# Design review: a minibinder against a radical SAM protein

The binder covered a patch where a helix rich in arginine and aromatic side chains met neighbouring loops, offering positive charge, nonpolar surface and exposed backbone. This patch belonged to the target, a radical SAM core domain-containing protein from Dolichocephalovirinae.

Target sequence, possibly one domain of the protein: MTFQTLISDQDASVNHILKTEDGGAFECRFVRRVDDYFIVYLSSHSGCDRACRMCHLTQTGQTMMTPATLADYYAQADQVIRHWFKSPDWVNRPNRINFNFMARGEPLANPHLFDGGLAKLERDIWRRQVFKLGVADAVFNLSTIMPASLPDRPLADLIGRSRRSVNLYYSLYSMRPQFRRRWLPKAMDPERALDRLAEFQQSAMSYDTPGEIVLHHSFIAGQNDEDETVEEIIAAVKARGMKTRFNCVRYNPYSPTQGSEPDEETLTRLTAKLATAFDAPQSRIVPRVGFDVKASCGMFLAPDALGALS

Starting binder: MRSERDAEIADRLLEEFRESLRELYDSDVKDPAEIKRRKFEIIRDFQEKVYEANLDEETYDELLDKHDEI

In silico complex, binder last:
């Protein structure tokens, strides 16, 4: 089986799709917004059964959970990078490549990444894909809801130590139980999740290249876009002495019944509130890209579109 | 069995890389953006030389282990 490639007509985004035997797919993507780096998005599973209401996989019933092996992750990265290298964009060589575990599935539900697996994958990608292409750096970003299924072991033991920067992007959204039951039913209790993330951050302070903990979620109008909701998040983070920043993701609802993004004034105000509270001026609202090839945040190919691919 | 010739080349390349970094950090350059730019030039020069050396796989992996320690 080979990847099928969808190239954006609107920007530099590319979505590569490998259908899996369970009827799902690994989607891996190229995204570039700036000259300094581009992003390789990786799928951790062929679908996702965590039932996050904001996710298009949930809304299209794509609950397949074939985990990507280390070889599958490597093949996804290889596909994206080789396609880029053969394109005219290769002459604009980046200083860094970001590997974002942010496509299908949940990386902290993929045991192949535990107990040395992530470190091995990073080493192989760095040595055989990034270094050989004359790119000076690589960064690895794990996006996670902190699933309830995550083993009750320290994150430092599960994730391990890596020479390259490993960042944890936590999709918190809200501290409120009603929100979490409706929108994030399979996510760990947020107080426990923050305890474990703060503990990891403390352990990682001794690493050669300590990673970041980043709050990484969207606002959904009428659901988590009130000042009180944001103040609860700020208080919870500060109670643990955790250093973080906020990365506001654009909300792309599957349908009107899944809500809408708040207006730009609200997004700007709440993002600034979080940035100020965390003393984190690098906090930002992430621009949309790749919409026409389903590479924007939370978007994935629907089953009929997968069936249409050869 | 790695080649002793490749190991000697790898050691020389690594020492040249270390020396270039030392010279940068010992220099009068203080602008953080200029330091970053020169550091990337040093890294890319090292990468090109490693590529041209066509080292055997074991020697290459050992070189990158030592490089990653810097």
């Amino acid at each position: 089986m080979t990847f099928q490639t969808l190239i954006s007509d609107q920007d530099a985004s590319v979505n590569h799709i490998l259908k899996t035997e369970d009827g799902g797919a690994f989607e891996c993507r190229f995204v570039r917004r700036v000259d300094d780096y581009f992003i390789v998005y990786l799928s951790s599973h062929s679908g996702c059964d965590r039932a996050c209401r904001m996710c298009h996989l949930t809304q299209t019933g794509q609950t397949m959970m074939t985990p990507a092996t280390l070889a599958d992750y490597y093949a996804q990265a290889d596909q994206v990078i080789r396609h880029w290298f053969k394109s005219p964009d290769w002459v604009n060589r980046p200083n860094r490549i970001n590997f974002n575990f942010m496509a299908r599935g949940e990386p902290l539900a993929n045991p192949h990444l535990f107990d040395g697996g992530l470190a091995k994958l990073e080493r192989d990608i760095w040595r055989r894909q990034v270094f050989k292409l004359g790119v000076a750096d690589a960064v690895f970003n794990l996006s996670t809801i902190m699933p309830a299924s995550l083993p009750d072991r320290p994150l430092a033991d599960l994730i391990g130590r890596s020479r390259r920067s490993v960042n944890l992007y936590y999709s918190l959204y809200s501290m409120r139980p009603q929100f979490r039951r409706r929108w994030l039913p399979k996510a760990m209790d947020p107080e426990r999740a923050l305890d474990r993330l703060a503990e990891f951050q403390q352990s990682a302070m001794s690493y050669d290249t300590p990673g970041e903990i980043v709050l990484h979620h969207s606002f959904i109008a009428g659901q988590n876009d009130e000042d009180e909701t944001v103040e609860e998040i700020i208080a919870a983070v500060k109670a643990r002495g955790m250093k973080t920043r906020f990365n506001c993701v654009r909300y792309n609802p599957y349908s009107p019944t899944q809500g809408s993004e708040p207006d730009e004034e609200t997004l700007t105000r709440l993002t600034a509130k979080l940035a100020t509270a965390f003393d984190a001026p690098q906090s930002r609202i992430v621009p949309r890209v790749g919409f026409d090839v389903k590479a924007s945040c939370g978007m994935f190919l629907a089953p009929d579109a997968l069936g249409a691919l050869s | 069995m790695r080649s002793e010739r490749d190991a000697e080349i790898a050691d020389r390349l690594l020492e040249e890389f270390r020396e270039s970094l030392r010279e940068l950090y010992d220099s009068d350059v203080k602008d953080p953006a200029e330091i970053k730019r020169r550091k990337f030039e040093i890294i890319r020069d090292f990468q090109e030389k490693v590529y041209e050396a066509n080292l055997d796989e074991e020697t290459y992996d050992e070189l990158l282990d030592k490089h990653d320690e810097i």

All structures and binding effects described here were predicted computationally, not measured in experiments.

The 70-residue minibinder faced the target with its second and third helices. Helix 2 lay against target P94, N95 and the stretch from F131 to A136, while helix 3 reached target R127, R128, F131, K132, R163 and R164. Every substitution was in the binder, and residues numbered above 70 are always the target's. Each trial was compared with the parent sequence, meaning the best design up to that point.

## Trial 1: D61→E and E69→D

In helix 3, D61 formed salt bridges with target R127 and R128 and a backbone hydrogen bond to R127, while E69 only grazed target R163. With D61→E and E69→D, the design was expected to be a weaker binder, and the parent sequence stayed.

The variant could not be placed reliably on the target. Both substitutions preserved charge, so side-chain reach or helix stability may have mattered, though neither change was tested alone.

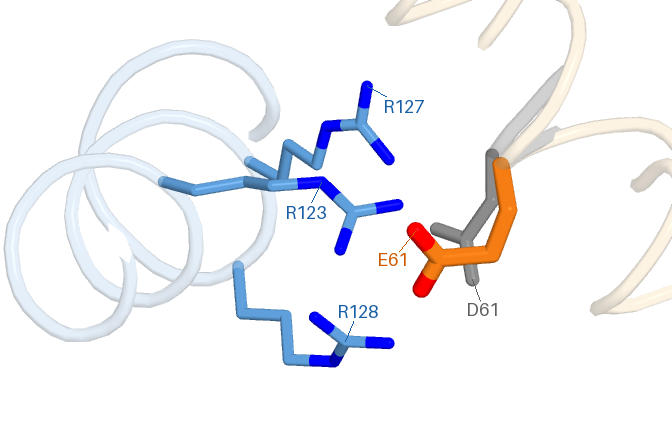
D61→E overlaid on the parent's pose, with the old side chain gray, the new one orange, and target R123, R127 and R128 blue. In every panel, a dashed line is a polar contact in that particular model; a bond that most other predictions lack is treated as absent in the text.

## Trial 2: E57→Y and L64→D

E57→Y replaced an acid paired with target R128, and L64→D replaced a leucine resting against target R127 and F131. The pair was expected to hurt badly and was dropped.

No dependable binding geometry emerged. An aspartate might seem suited to an arginine-rich patch, but burying it beside a phenylalanine would strip water from its charge. That cost, the lost salt bridge, or both could explain the result.

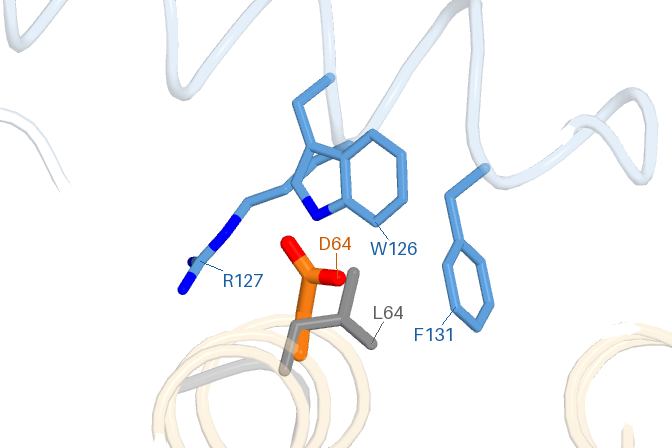
L64→D overlaid on the parent's pose, beside target W126, R127 and F131.

## Trial 3: L64→M and H67→Y

L64 lay against target R127 and F131, and H67, a turn further along helix 3, only brushed F131. Together, L64→M and H67→Y were expected to make a stronger binder, which became the parent sequence.

M64 kept the leucine's partners and also reached target W126, while Y67 packed against F131. Binder Q47 gained a hydrogen bond to the F131 backbone, although V50 lost touch with that residue. A flexible nonpolar chain and a larger ring probably fitted the aromatic patch better, but their contributions could not be separated.

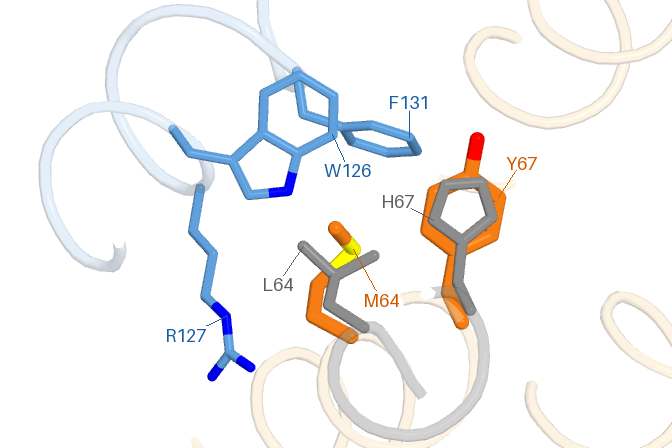
L64→M and H67→Y with target W126, R127 and F131.

## Trial 4: E23→R and F40→N

E23, in helix 1, had no lasting contact with the target, whereas F40, in helix 2, rested on target N95 and A136. The combination of E23→R and F40→N was expected to help, and both were carried forward.

R23 also stayed out of the interface, and N40 touched only A136. Binder V50 regained F131, and Y67 picked up target W126 as M64 and D68 lost their contacts with it. A smaller polar residue may have suited this loop edge, but the contacts did not clearly explain the gain, and R23 could have acted indirectly.

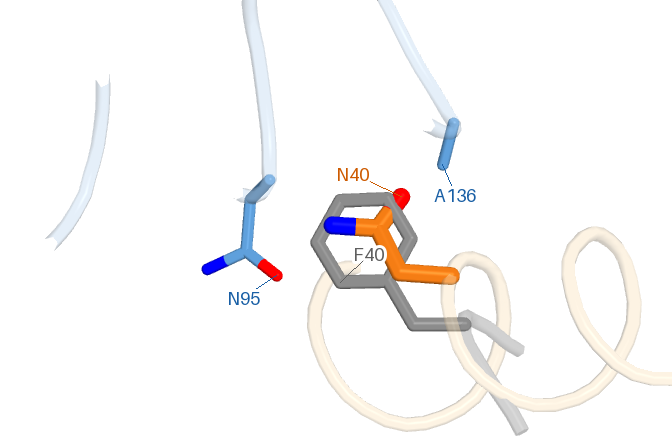
F40→N with target N95 and A136.

## Trial 5: Q47→W and D68→W

Q47, in helix 2, hydrogen-bonded to the backbone of target F131 and V135 and lay against F131 and G134. D68, in helix 3, formed salt bridges with target R127 and R164 and a backbone hydrogen bond to R163. Tryptophan at both positions was expected to give a far weaker binder, so neither was kept.

The prediction did not settle on a trustworthy complex. Tryptophan can reproduce neither the glutamine amide's hydrogen-bonding pattern nor the aspartate's charge, and its bulk may also have crowded the interface.

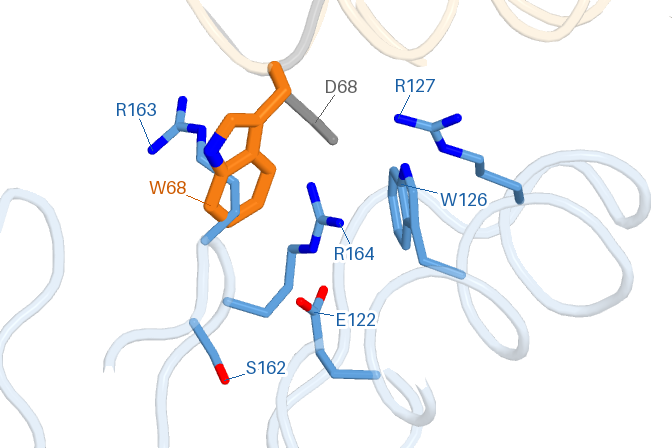
D68→W overlaid on the parent's pose, near target W126, R127, R163 and R164.

## Trial 6: S3→K and E41→A

Neither S3 in helix 1 nor E41 in helix 2 touched the target consistently. The variant carrying S3→K and E41→A was expected to be a stronger binder and took over as the parent sequence.

The new residues made no stable contacts either, so the interface offered no explanation. Alanine favours helices and might have steadied helix 2.

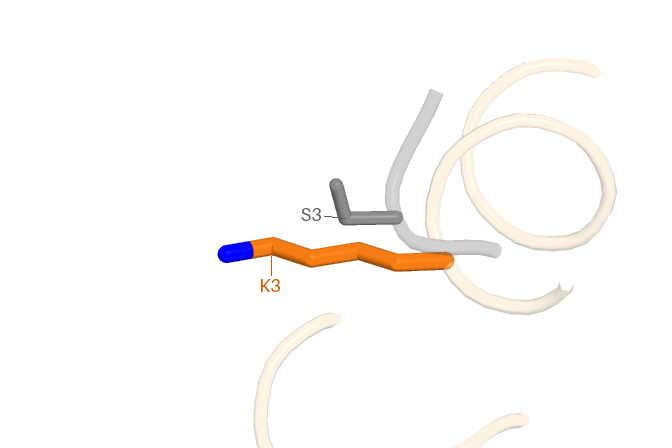
S3→K, with no target residue close enough to be drawn.

## Trial 7: F46→I and M64→K

F46 met target F131 from helix 2, while M64 met F131 and R127 from helix 3. F46→I and M64→K were expected to hurt severely, leaving the parent sequence unchanged.

The binder's position was too uncertain to assign contacts. Isoleucine removed an aromatic partner of F131, and lysine would have put positive charge beside R127. Along with trial 2, this suggested that position 64 needed a nonpolar side chain, although each charged replacement came with a second substitution.

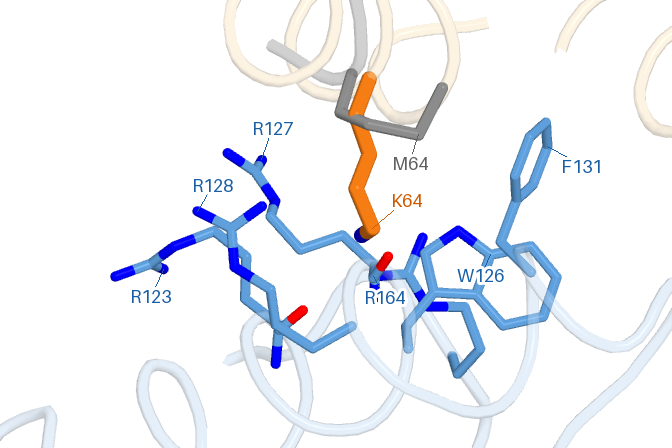
M64→K overlaid on the parent's pose, near target W126, R127 and F131.

## Trial 8: F46→W and Q47→W

Both helix 2 neighbours touched target F131, and Q47 also contacted G134 and bonded to the F131 and V135 backbone. A much weaker binder was expected from F46→W with Q47→W, and the variant was set aside.

It had no reliable docked arrangement. Adjacent tryptophans may have been too large to sit this close to the target's main chain. Q47→W was shared with trial 5, which cast suspicion on it without isolating it.

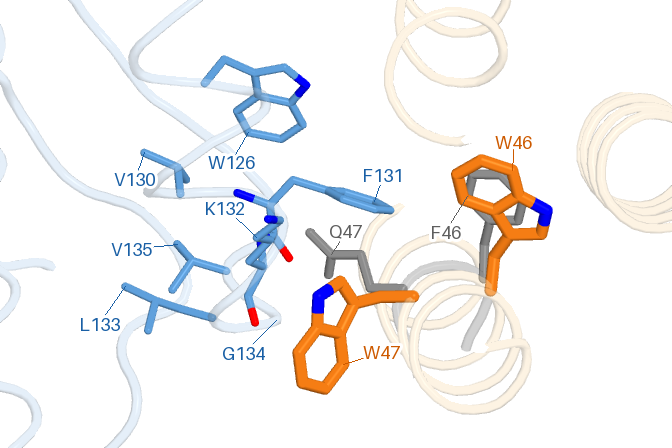
F46→W and Q47→W with target W126 and residues V130 to V135.

## Trial 9: I43→F and R44→F

In helix 2, I43 sat against target A136. R44 hydrogen-bonded to target N95 and the P94 backbone, close to the like charge of R93. Changing both to phenylalanine was expected to hurt greatly, and the parent sequence was retained.

No convincing complex was predicted. Any relief from charge repulsion was probably outweighed by the loss of hydrogen bonds, by crowding near A136, or by both.

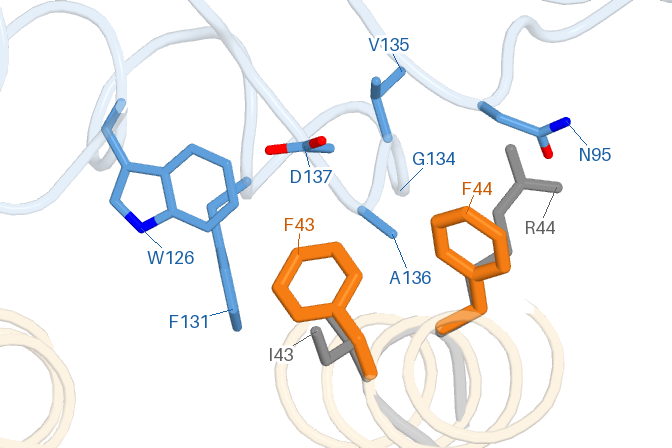
I43→F and R44→F overlaid on the parent's pose, near target N95, G134, V135 and A136.

## Trial 10: R44→I and E57→D

R44→I replaced the hydrogen-bond donor to target P94 and N95, while E57→D shortened an acid that by then only skimmed target R128. The result was expected to be a far weaker binder and was discarded.

Its placement on the target was unresolved. Because E57 made so little contact, losing the arginine was the likelier cause, consistent with trial 9. Aspartate's poorer fit in helices could also have contributed.

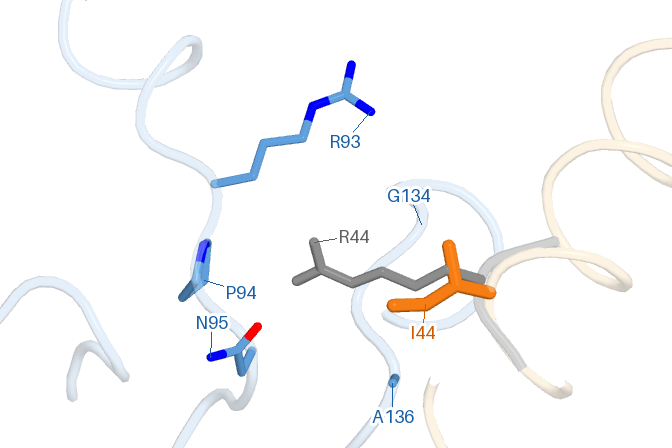
R44→I with target R93, P94, N95, G134 and A136.

## Trial 11: R2→K and Y51→K

R2 in helix 1 and Y51 in helix 2 both lacked a regular partner on the target. Lysine at both positions was expected to help, and this variant became the parent sequence.

Neither lysine engaged the target steadily. The contacts left the gain unexplained, though an effect on the binder's own surface or fold was possible.

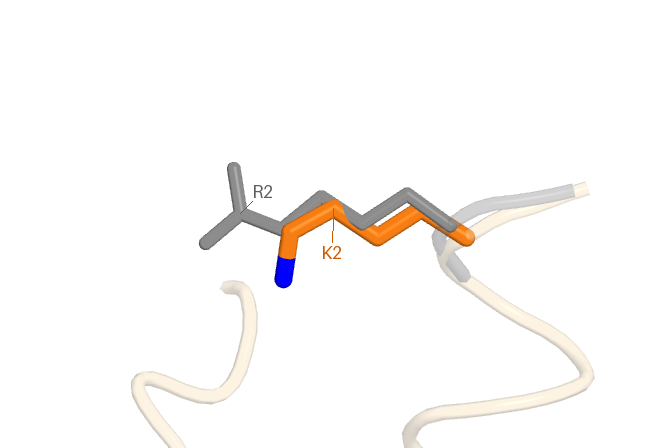
R2→K, with no target residue near enough to show.

## Trial 12: R44→K and D65→Y

R44 bonded to target P94 and N95, and D65, in helix 3, formed a salt bridge with target R127. R44→K with D65→Y was expected to hurt, and neither was adopted.

K44 kept the N95 hydrogen bond and touched A136 but missed the P94 backbone, while Y65 found no steady partner. Binder D61 switched its salt bridge from R128 to R127, and D68 lost its bridge to R127. The decline plausibly reflected lysine's more limited hydrogen bonding, a thinner acidic network around R127, or both.

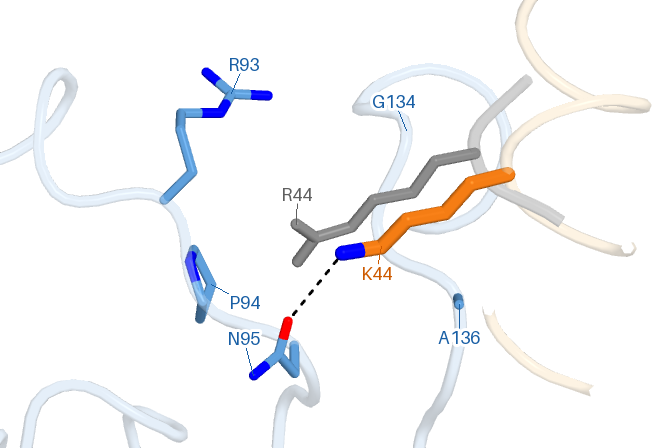
R44→K with target R93, P94, N95, G134 and A136.

## Trial 13: M1→S and T59→V

M1, at the start of the chain, and T59, in helix 3, had no persistent target contacts. M1→S and T59→V were expected to leave binding about the same, so the parent sequence stood.

S1 and V59 likewise stayed clear of the interface, which probably explained why they were tolerated.

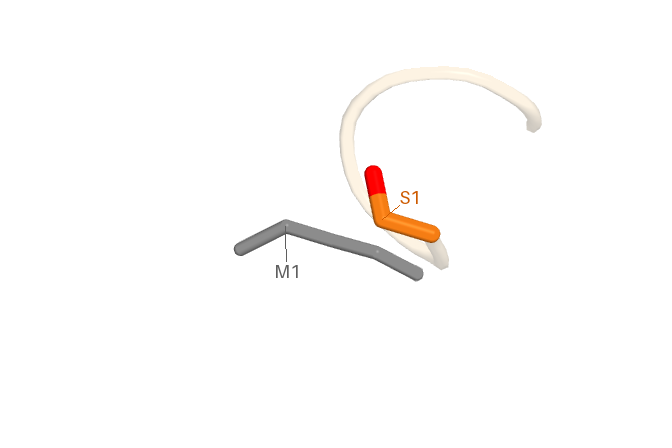
M1→S, with no target residue within drawing distance.

## Trial 14: V50→A and Y60→K

V50, in helix 2, touched target F131. Y60, in helix 3, nestled among target R127, F131 and K132 and hydrogen-bonded to the R127 backbone. With V50→A and Y60→K, the design was expected to be a much weaker binder and went no further.

No binding mode could be assigned with confidence. Both substitutions removed nonpolar surface around F131, and the lysine may also have been repelled by R127 and K132.

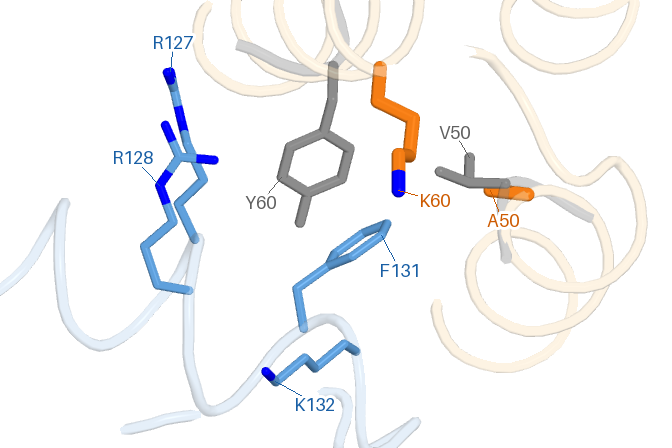
V50→A and Y60→K with target R127, R128, F131 and K132.

## Trial 15: Y60→A and D61→W

Y60→A removed the ring lying against target R127, F131 and K132, and D61→W replaced an acid paired with target R128. These substitutions were expected to hurt heavily and were not kept.

A60 made no lasting contact, and W61 lay against R127 and R128 with no charge to pair with them. Further along, binder Y67 lost target W126 and D68 lost its salt bridge to R164. An aromatic residue next door apparently could not make up for losing both the tyrosine and the acid.

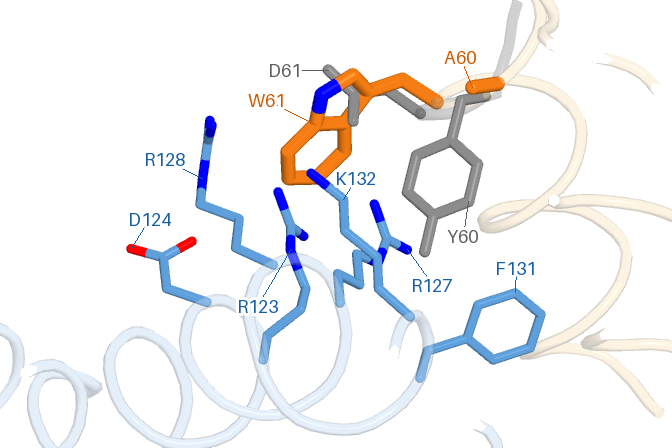
Y60→A and D61→W near target R127, R128, F131 and K132.

## The final design: R2→K, S3→K, E23→R, F40→N, E41→A, Y51→K, L64→M and H67→Y

The best design came from trial 11 and also carried the substitutions from trials 3, 4 and 6. It was expected to be a far stronger binder than the start. Its interface was confidently predicted and included a salt bridge from binder K36 to target D137.

Final sequence: MKKERDAEIADRLLEEFRESLRRLYDSDVKDPAEIKRRKNAIIRDFQEKVKEANLDEETYDELMDKYDEI

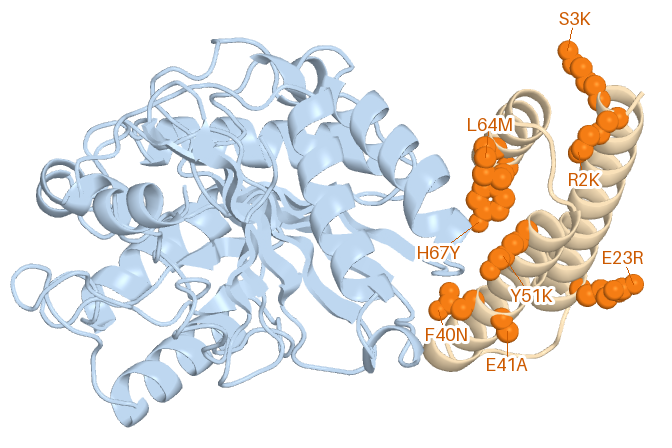
The final complex, with the target pale blue, the binder pale orange, and side chains that differ from the start as orange spheres.

## What this target wants from a binder

The predictions favoured a nonpolar cradle around target F131, built from binder F46, V50, Y60, M64 and Y67. Methionine at 64 and tyrosine at 67 were favoured as a pair, while tyrosine at 60 supplied both packing and a hydrogen bond to the target backbone.

Along helix 2, they favoured arginine at 44 and glutamine at 47 as partners for the target's main chain, with I43 and N40 against target A136. Along helix 3, they favoured aspartates at 61, 65 and 68 facing target R127, R128 and R164.

They disfavoured variants with charge at 60 or 64, alanine at 60, nonpolar residues at 44, tryptophan at 47, or aromatics in place of the helix 3 acids. Because substitutions always came in pairs, these single-position preferences remained inferences. Pairs made entirely outside the interface were predicted to be neutral or helpful, making those positions the safest to vary.